Interviewer: This site on a RelE/ParE family toxin from an Erysipelotrichia bacterium mixes greasy side chains with charged ones, so a binder must cover the former without stranding the latter.

The target is: MNFRVYFSKYAYQQLNQLEEANRVLLLGWLKKNLEGTNAPRLLGHPLKNILFGHYKFVVGRFRLLILIEDKKLVVLKINETK

The starting antibody Fv, numbered sequentially along each chain, is: VH: QVQLQQSGADLVRPGASVKLSCTASGFNIEQHFMHWVKQRPEQGLEWIGRIRPGVDLIKYAPKFQDKATLTADTSSNTAYLQLSSLTSEDTAVYYCGRQEATVSWGQGTTLTVSS VL: DIVMTQSQKLMSTSVGDRVSITCKASQIVGSYLAWYQQKPGQSPKPLIYLASNRHTGVPDRFTGSGSGTDFTLTINNVQSDDLADYFCLQYSTSIYTFGAGTKLELK

In silico complex, binder last:
Amino acid sequence: MNFRVYFSKYAYQQLNQLEEANRVLLLGWLKKNLEGTNAPRLLGHPLKNILFGHYKFVVGRFRLLILIEDKKLVVLKINETK
Amino acid sequence: QVQLQQSGADLVRPGASVKLSCTASGFNIEQHFMHWVKQRPEQGLEWIGRIRPGVDLIKYAPKFQDKATLTADTSSNTAYLQLSSLTSEDTAVYYCGRQEATVSWGQGTTLTVSS
Amino acid sequence: DIVMTQSQKLMSTSVGDRVSITCKASQIVGSYLAWYQQKPGQSPKPLIYLASNRHTGVPDRFTGSGSGTDFTLTINNVQSDDLADYFCLQYSTSIYTFGAGTKLELK
Repeated sequence: MNFRVYFSKYAYQQLNQLEEANRVLLLGWLKKNLEGTNAPRLLGHPLKNILFGHYKFVVGRFRLLILIEDKKLVVLKINETK
Repeated sequence: QVQLQQSGADLVRPGASVKLSCTASGFNIEQHFMHWVKQRPEQGLEWIGRIRPGVDLIKYAPKFQDKATLTADTSSNTAYLQLSSLTSEDTAVYYCGRQEATVSWGQGTTLTVSS
Repeated sequence: DIVMTQSQKLMSTSVGDRVSITCKASQIVGSYLAWYQQKPGQSPKPLIYLASNRHTGVPDRFTGSGSGTDFTLTINNVQSDDLADYFCLQYSTSIYTFGAGTKLELK
């Protein structure tokens, strides 16, 4: 069971607004750790106080809101936690 | 202020299709799950499905898998419920809703399927 | 699908009473349970989310309790304005299901 990484329209716009170094960092991390995984929840923290299937992933100073459903990892939002 | 404005009452013939609309103001639908429910007169609520506009994440209750189609147009901030092959069993009030901590519903659309 | 059972279809009460409306899930739903109030001719209004949290503007005489499979909505000091249908909703998976509802009426 191999999961694929996707971006919502909103998160894709956020990604493209990042400085290039940060965009490369995030995309590299996603490719290394999540794309094609068969353990999609391992590095995530479930968000128990909202909806089933929603996880926080921490990449450096960035927090990614990711929905895990139907063999997809959908990045919904990118926040910076400085 | 957050509002969901649903399309007006509709009267349709059996066998036809109908597309009900739900236009949002005060928020962007692409940032929320949008839900649809059915309520027949004097009966409970049935969850039809949900859509996350802007991505291909759509879920249907098994009962509605072959009856309902959920779509959305983020440019007009509108969610849609299409119902096909209408029968009298489809006569109901249909509510759309925005997902926050709970789902908050619009005012409903009455659909009547009658000969 | 997860079946939500509200065993009481109709409950009669008096102003000032305490009533408890129950909802039982066919599978563990954790705390992913909401309660809705619906008055005739109106859309459902959210009361409780995550089993016990009151939605904005809901009076504190409405309390939700339970976890796992057994849930209760308690209305203390019932008012005439509380006469309505009450529905539970589980949202523990991507497929949501409602209970059949409980109608609360005055004696």

Designer: All structures and effects here come from prediction and may not reflect real binding. Initially, heavy-chain F33 and Q99 and light-chain Y32 and Y91 surround target L51, while heavy-chain R50 and K59 form salt bridges with target E69 and D70.

Interviewer: How would heavy-chain A101R/T102S change engagement?

Designer: It strengthens predicted engagement and becomes the baseline. Neither CDR-H3 position holds a steady target contact before or after, so contacts don't explain the gain.

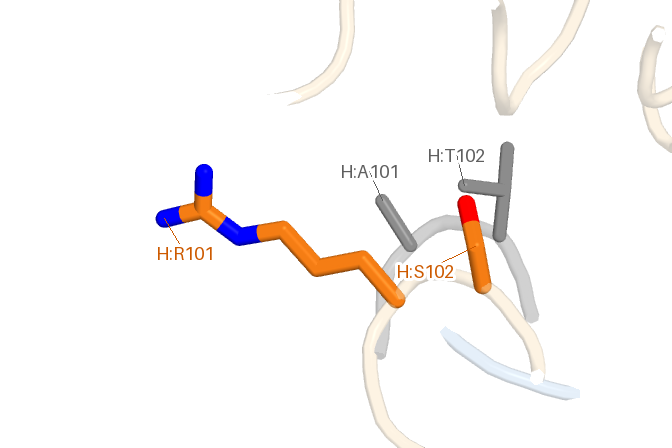
Heavy-chain A101R/T102S, with old side chains gray and new ones orange; target residues, blue in close-ups, are too distant to appear. Throughout, dashed lines are the polar contacts of just the one model drawn; some don't hold up in repeat predictions, and the text doesn't count them.

Interviewer: Is heavy-chain V55Q with light-chain Y32E bad news?

Designer: Yes, predicted binding suffers badly, with no reliable pose. V55 packs against target S8 and V74; Y32 covers target L51 and F52 and hydrogen-bonds to the target backbone. Polar replacements probably suit these greasy contacts poorly.

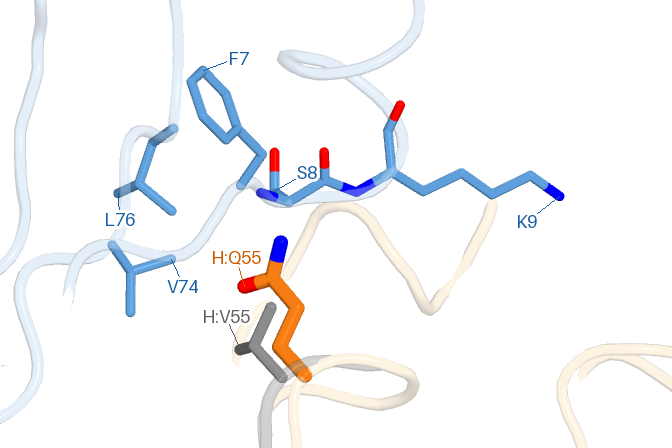
Heavy-chain V55Q, overlaid on the baseline pose, near target S8 and V74.

Interviewer: Is heavy-chain L57I with light-chain Y32Q/Y91R/S92T stronger or weaker?

Designer: Far weaker in the prediction, which cannot place it confidently. L57 lies against target L67 and E69, and both tyrosines meet target L51. Replacing their rings with polar groups may leave that leucine poorly covered.

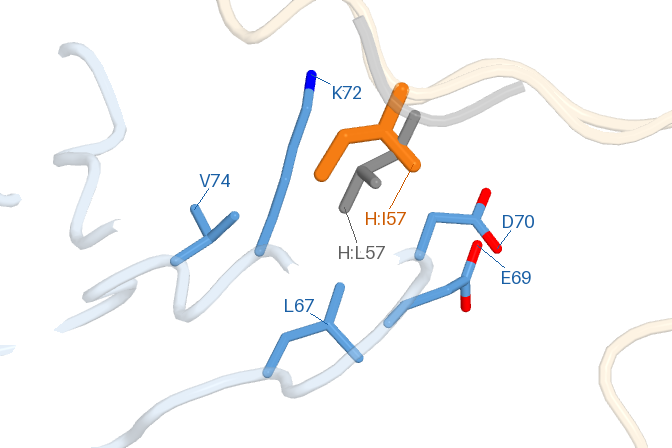
Heavy-chain L57I, overlaid on the baseline pose, near target L67 and E69.

Interviewer: What does light-chain H55Q/Y91Q/S92G/S94Y do to engagement?

Designer: Predicted engagement improves, and all these substitutions join the baseline. Where S94 grazes the target, Y94 lies against F52, G53 and E69 and hydrogen-bonds to the backbone of I68. Q91 gives up target L51, G92 still skims F52, and Q55 makes no steady contact. Tyrosine's reach may help, but it isn't isolated.

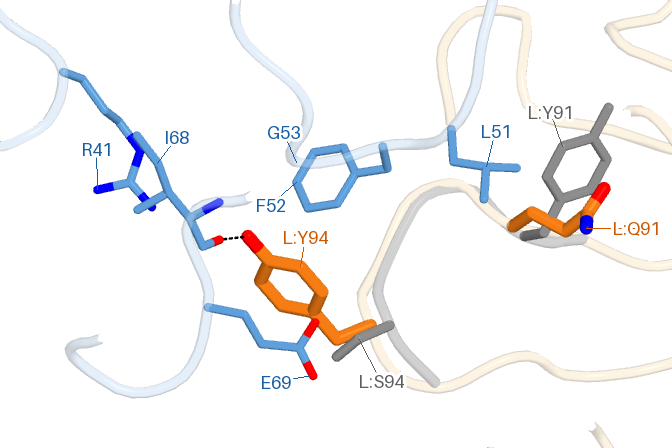
Light-chain S94Y/Y91Q beside target L51, F52, G53, I68 and E69.

Interviewer: Does heavy-chain R52Y/Q99N with light-chain Y96S hurt?

Designer: Yes, predicted binding drops. Y52 keeps arginine's contact with target L76, but the shorter N99 and S96 retreat from target L51. Heavy-chain E30 gains a salt bridge to target K9, while heavy-chain V55 loses a backbone hydrogen bond to target K72.

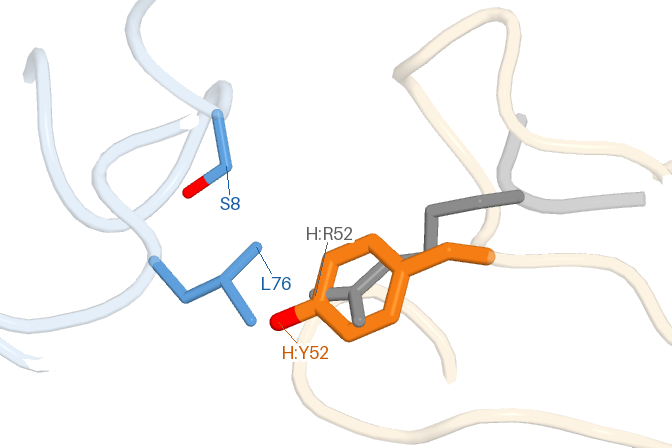
Heavy-chain R52Y beside target S8 and L76.

Interviewer: Stronger or weaker with heavy-chain E30Y/F33L and light-chain Y32M/Y96L?

Designer: Much weaker, as modelled, and the pose becomes uncertain. E30 leaves target K9, and the rings around target L51 become aliphatic. Greasiness alone may not replace their flat shape.

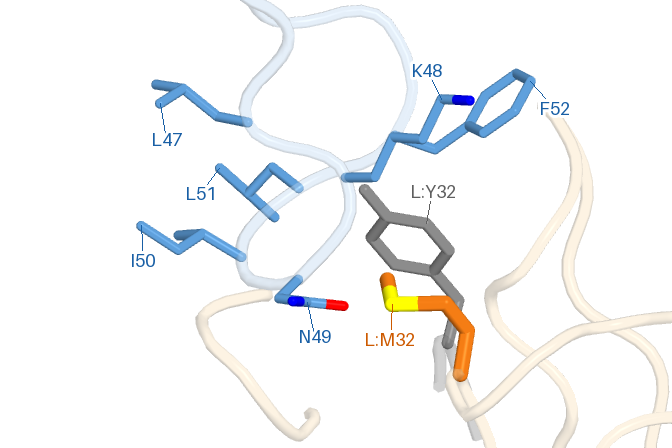
Light-chain Y32M beside target L47, L51 and F52.

Interviewer: How does heavy-chain Q31P with light-chain Y94S affect engagement?

Designer: Predicted engagement stays about level, and the baseline stands. P31 loses target Y10, and S94 keeps only target E69. So Y94 looks dispensable despite its many contacts.

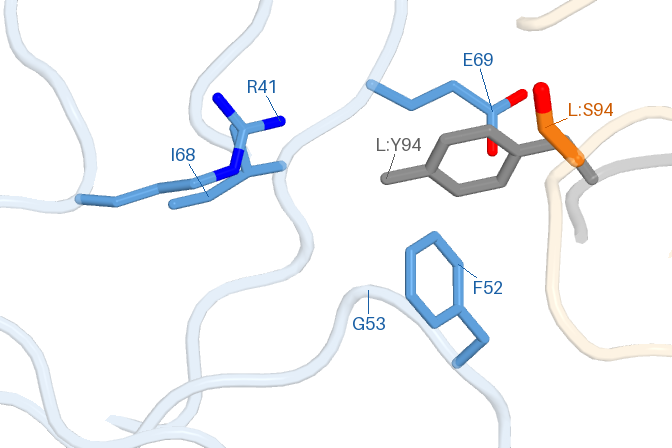
Light-chain Y94S beside target F52, G53, I68 and E69.

Interviewer: Is heavy-chain R52N with light-chain Y32W/G92N/Y94K a problem?

Designer: Yes, predicted binding falls sharply, leaving no trustworthy pose. The original residues meet target L76, L51 and F52. Tryptophan is aromatic but bulkier than tyrosine and lacks its hydroxyl, though any of these substitutions could contribute.

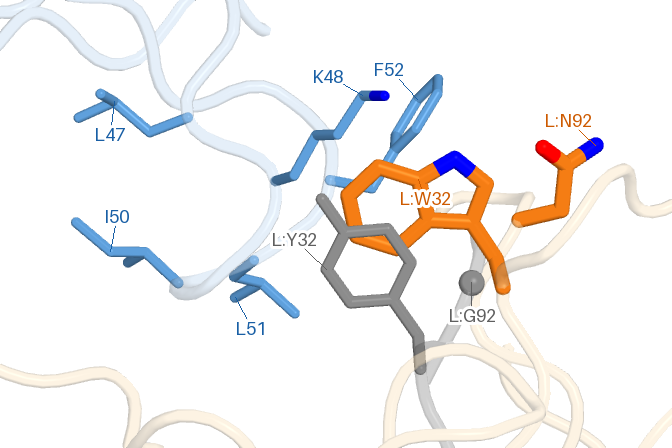
Light-chain Y32W/G92N beside target L47, L51 and F52.

Interviewer: Is heavy-chain V55S/D56G with light-chain G92S stronger or weaker?

Designer: Far weaker by prediction, with no settled placement. Serine gives up valine's nonpolar surface against target S8 and V74. D56 and G92 only brush the target, but exchanging glycines may alter loop shape.

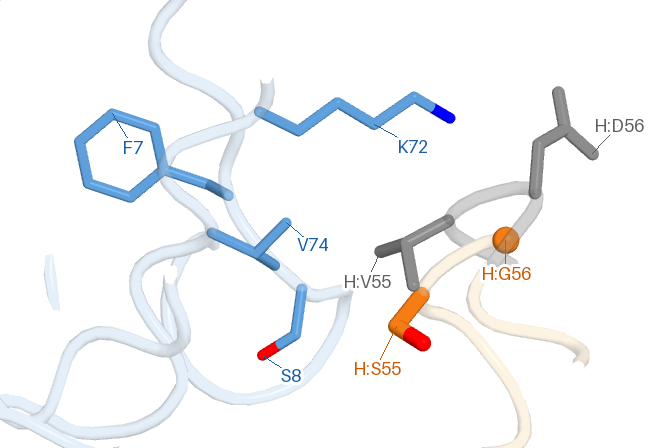
Heavy-chain V55S/D56G beside target S8, K72 and V74.

Interviewer: How would heavy-chain F33L/V55H/L57H change engagement?

Designer: It greatly weakens predicted engagement, and no convincing pose emerges. F33 loses the ring that spans target L51 and L67, while polar histidines replace aliphatic residues facing target V74 and L67, plausibly a poor match.

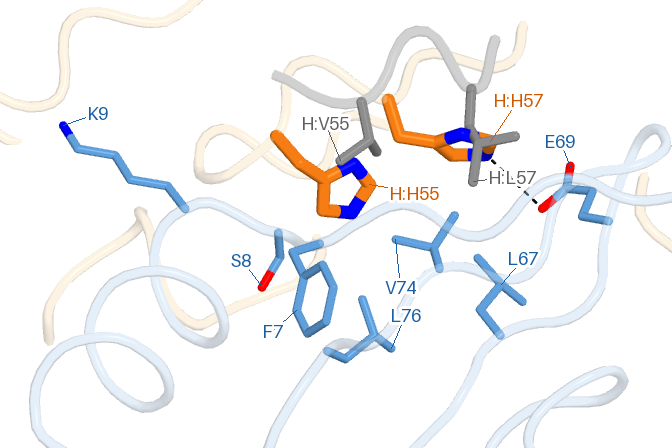
Heavy-chain V55H/L57H beside target S8, L67, E69 and V74.

Interviewer: Is heavy-chain V55A/Q99N bad news?

Designer: Yes, predicted binding suffers. A55 keeps target S8 but loses V74 and K72, while N99 still meets L51. Heavy-chain G54 gains a backbone hydrogen bond with target K9, but heavy-chain L57 slips off target L67 and E69.

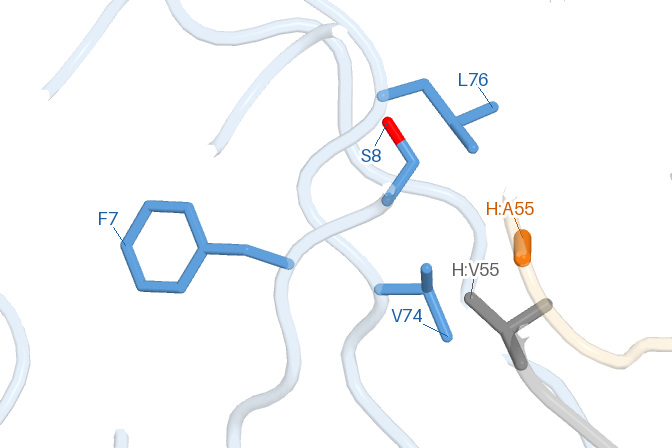
Heavy-chain V55A beside target S8 and V74.

Interviewer: Is heavy-chain R52Y/Q99N alone stronger or weaker?

Designer: Weaker, the prediction says. Target L76 and L51 both stay in contact, but the same salt bridge to K9 replaces the hydrogen bond to K72. The earlier decline therefore doesn't require light-chain Y96S.

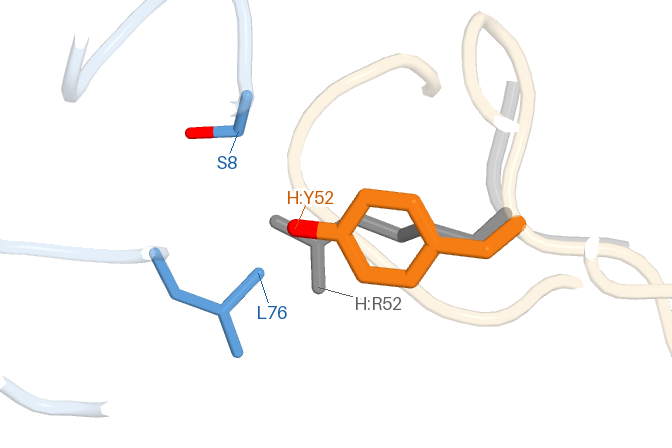
Heavy-chain R52Y near target S8 and L76.

Interviewer: What happens to engagement with heavy-chain R50E/R52K and light-chain Y32I/L50F?

Designer: It is predicted to weaken drastically, without a dependable pose. E50 puts a negative charge where arginine pairs with target E69, probably causing repulsion. The ring over target L51 and F52 also goes, and the residues facing target L76 and N49 change.

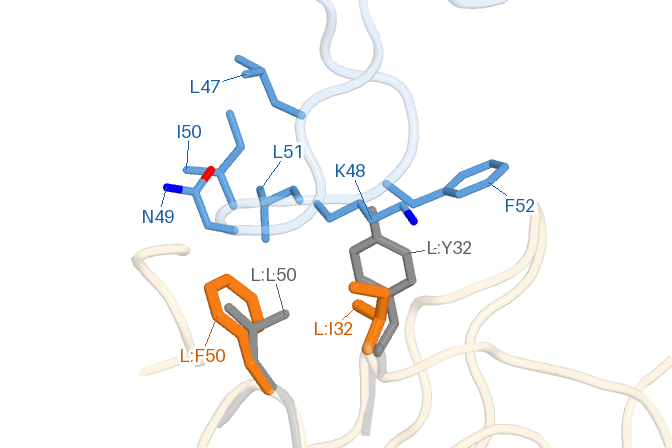
Light-chain Y32I/L50F, overlaid on the baseline pose, near target N49, L51 and F52.

Interviewer: Does heavy-chain H32S/R52Y/V55A hurt?

Designer: No, predicted binding rises, making this the baseline. Y52 meets target L76, A55 meets S8, and S32 has no steady contact. Heavy-chain G54 bonds to target K9's backbone, F33 gains target H54, and L57 moves from target L67 and E69 to V74, perhaps filling in for the valine. Light-chain Y32 loses its hydrogen bond. R52Y and V55A each fare worse alongside Q99N, so context seems to matter.

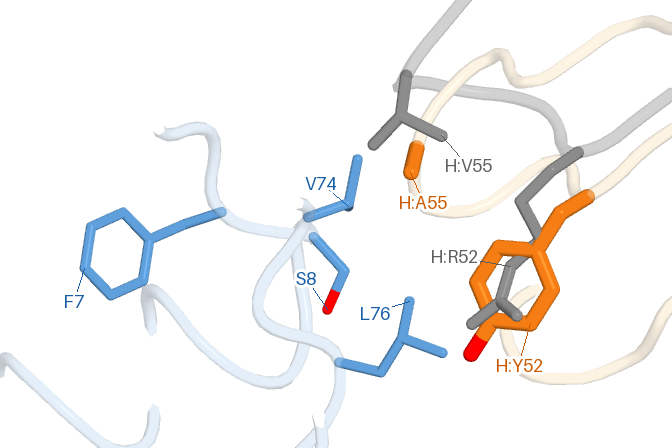
Heavy-chain V55A/R52Y beside target S8, V74 and L76.

Interviewer: Stronger or weaker with heavy-chain Q99F and light-chain G92V?

Designer: Weaker, as computed. V92 packs against target F52, but F99 hardly reaches L51. Heavy-chain F33 loses target H54, and light-chain Y32 and Y94 lose L51 and G53 respectively, suggesting that the added bulk displaces neighbours.

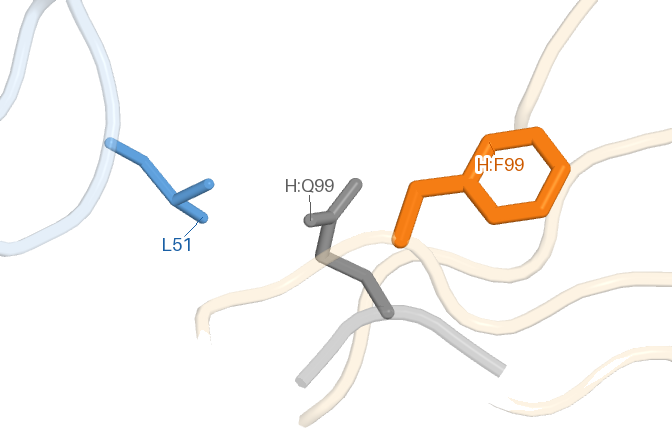
Heavy-chain Q99F beside target L51.

Interviewer: How would heavy-chain Q99N with light-chain Y49F change engagement?

Designer: Predicted engagement is essentially unchanged, so the baseline stays. N99 only skims target L51, and framework position 49 has no steady contact either way. Shortening Q99 seems tolerable here.

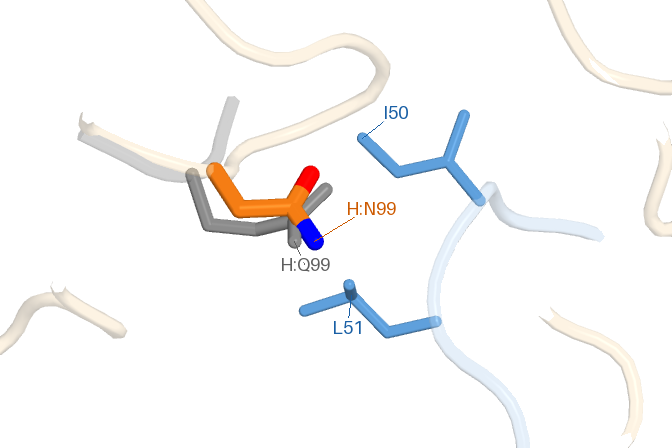
Heavy-chain Q99N beside target I50 and L51.

Interviewer: Which design comes out best?

Designer: The one with heavy-chain H32S/R52Y/V55A/A101R/T102S and light-chain H55Q/Y91Q/S92G/S94Y. It is predicted to bind far better than the start, with moderate confidence in its interface.

Its sequence is: VH: QVQLQQSGADLVRPGASVKLSCTASGFNIEQSFMHWVKQRPEQGLEWIGRIYPGADLIKYAPKFQDKATLTADTSSNTAYLQLSSLTSEDTAVYYCGRQERSVSWGQGTTLTVSS VL: DIVMTQSQKLMSTSVGDRVSITCKASQIVGSYLAWYQQKPGQSPKPLIYLASNRQTGVPDRFTGSGSGTDFTLTINNVQSDDLADYFCLQQGTYIYTFGAGTKLELK

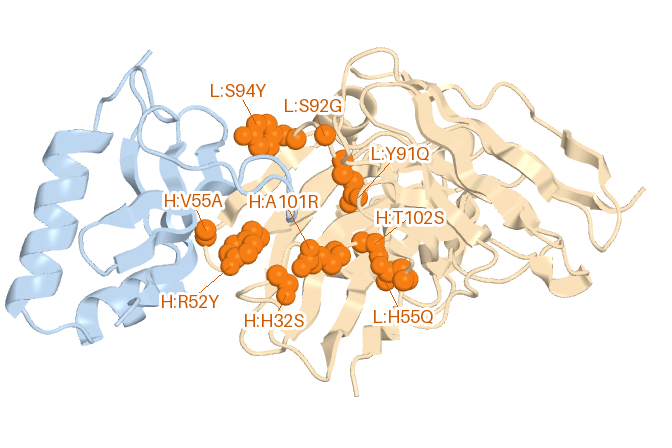
The final complex, target pale blue and binder pale orange, with substituted side chains as orange spheres.

Interviewer: What does this target want from a binder?

Designer: The predictions favor aromatic cover for target L51 and F52, from heavy-chain F33 and light-chain Y32. Every variant replacing either fares far worse, though always with other substitutions. Heavy-chain Q99 completes that patch, and no tested replacement comes with a gain. Light-chain Y94 adds contacts but appears optional.

They also favor positive heavy-chain R50 and K59 opposite target E69 and D70, a small nonpolar residue at heavy-chain 55, leucine at 57, and arginine or, in the right context, tyrosine at 52 against target L76. They argue against polar residues at heavy-chain 55, an acid facing target E69, and extra bulk around target L51 and F52.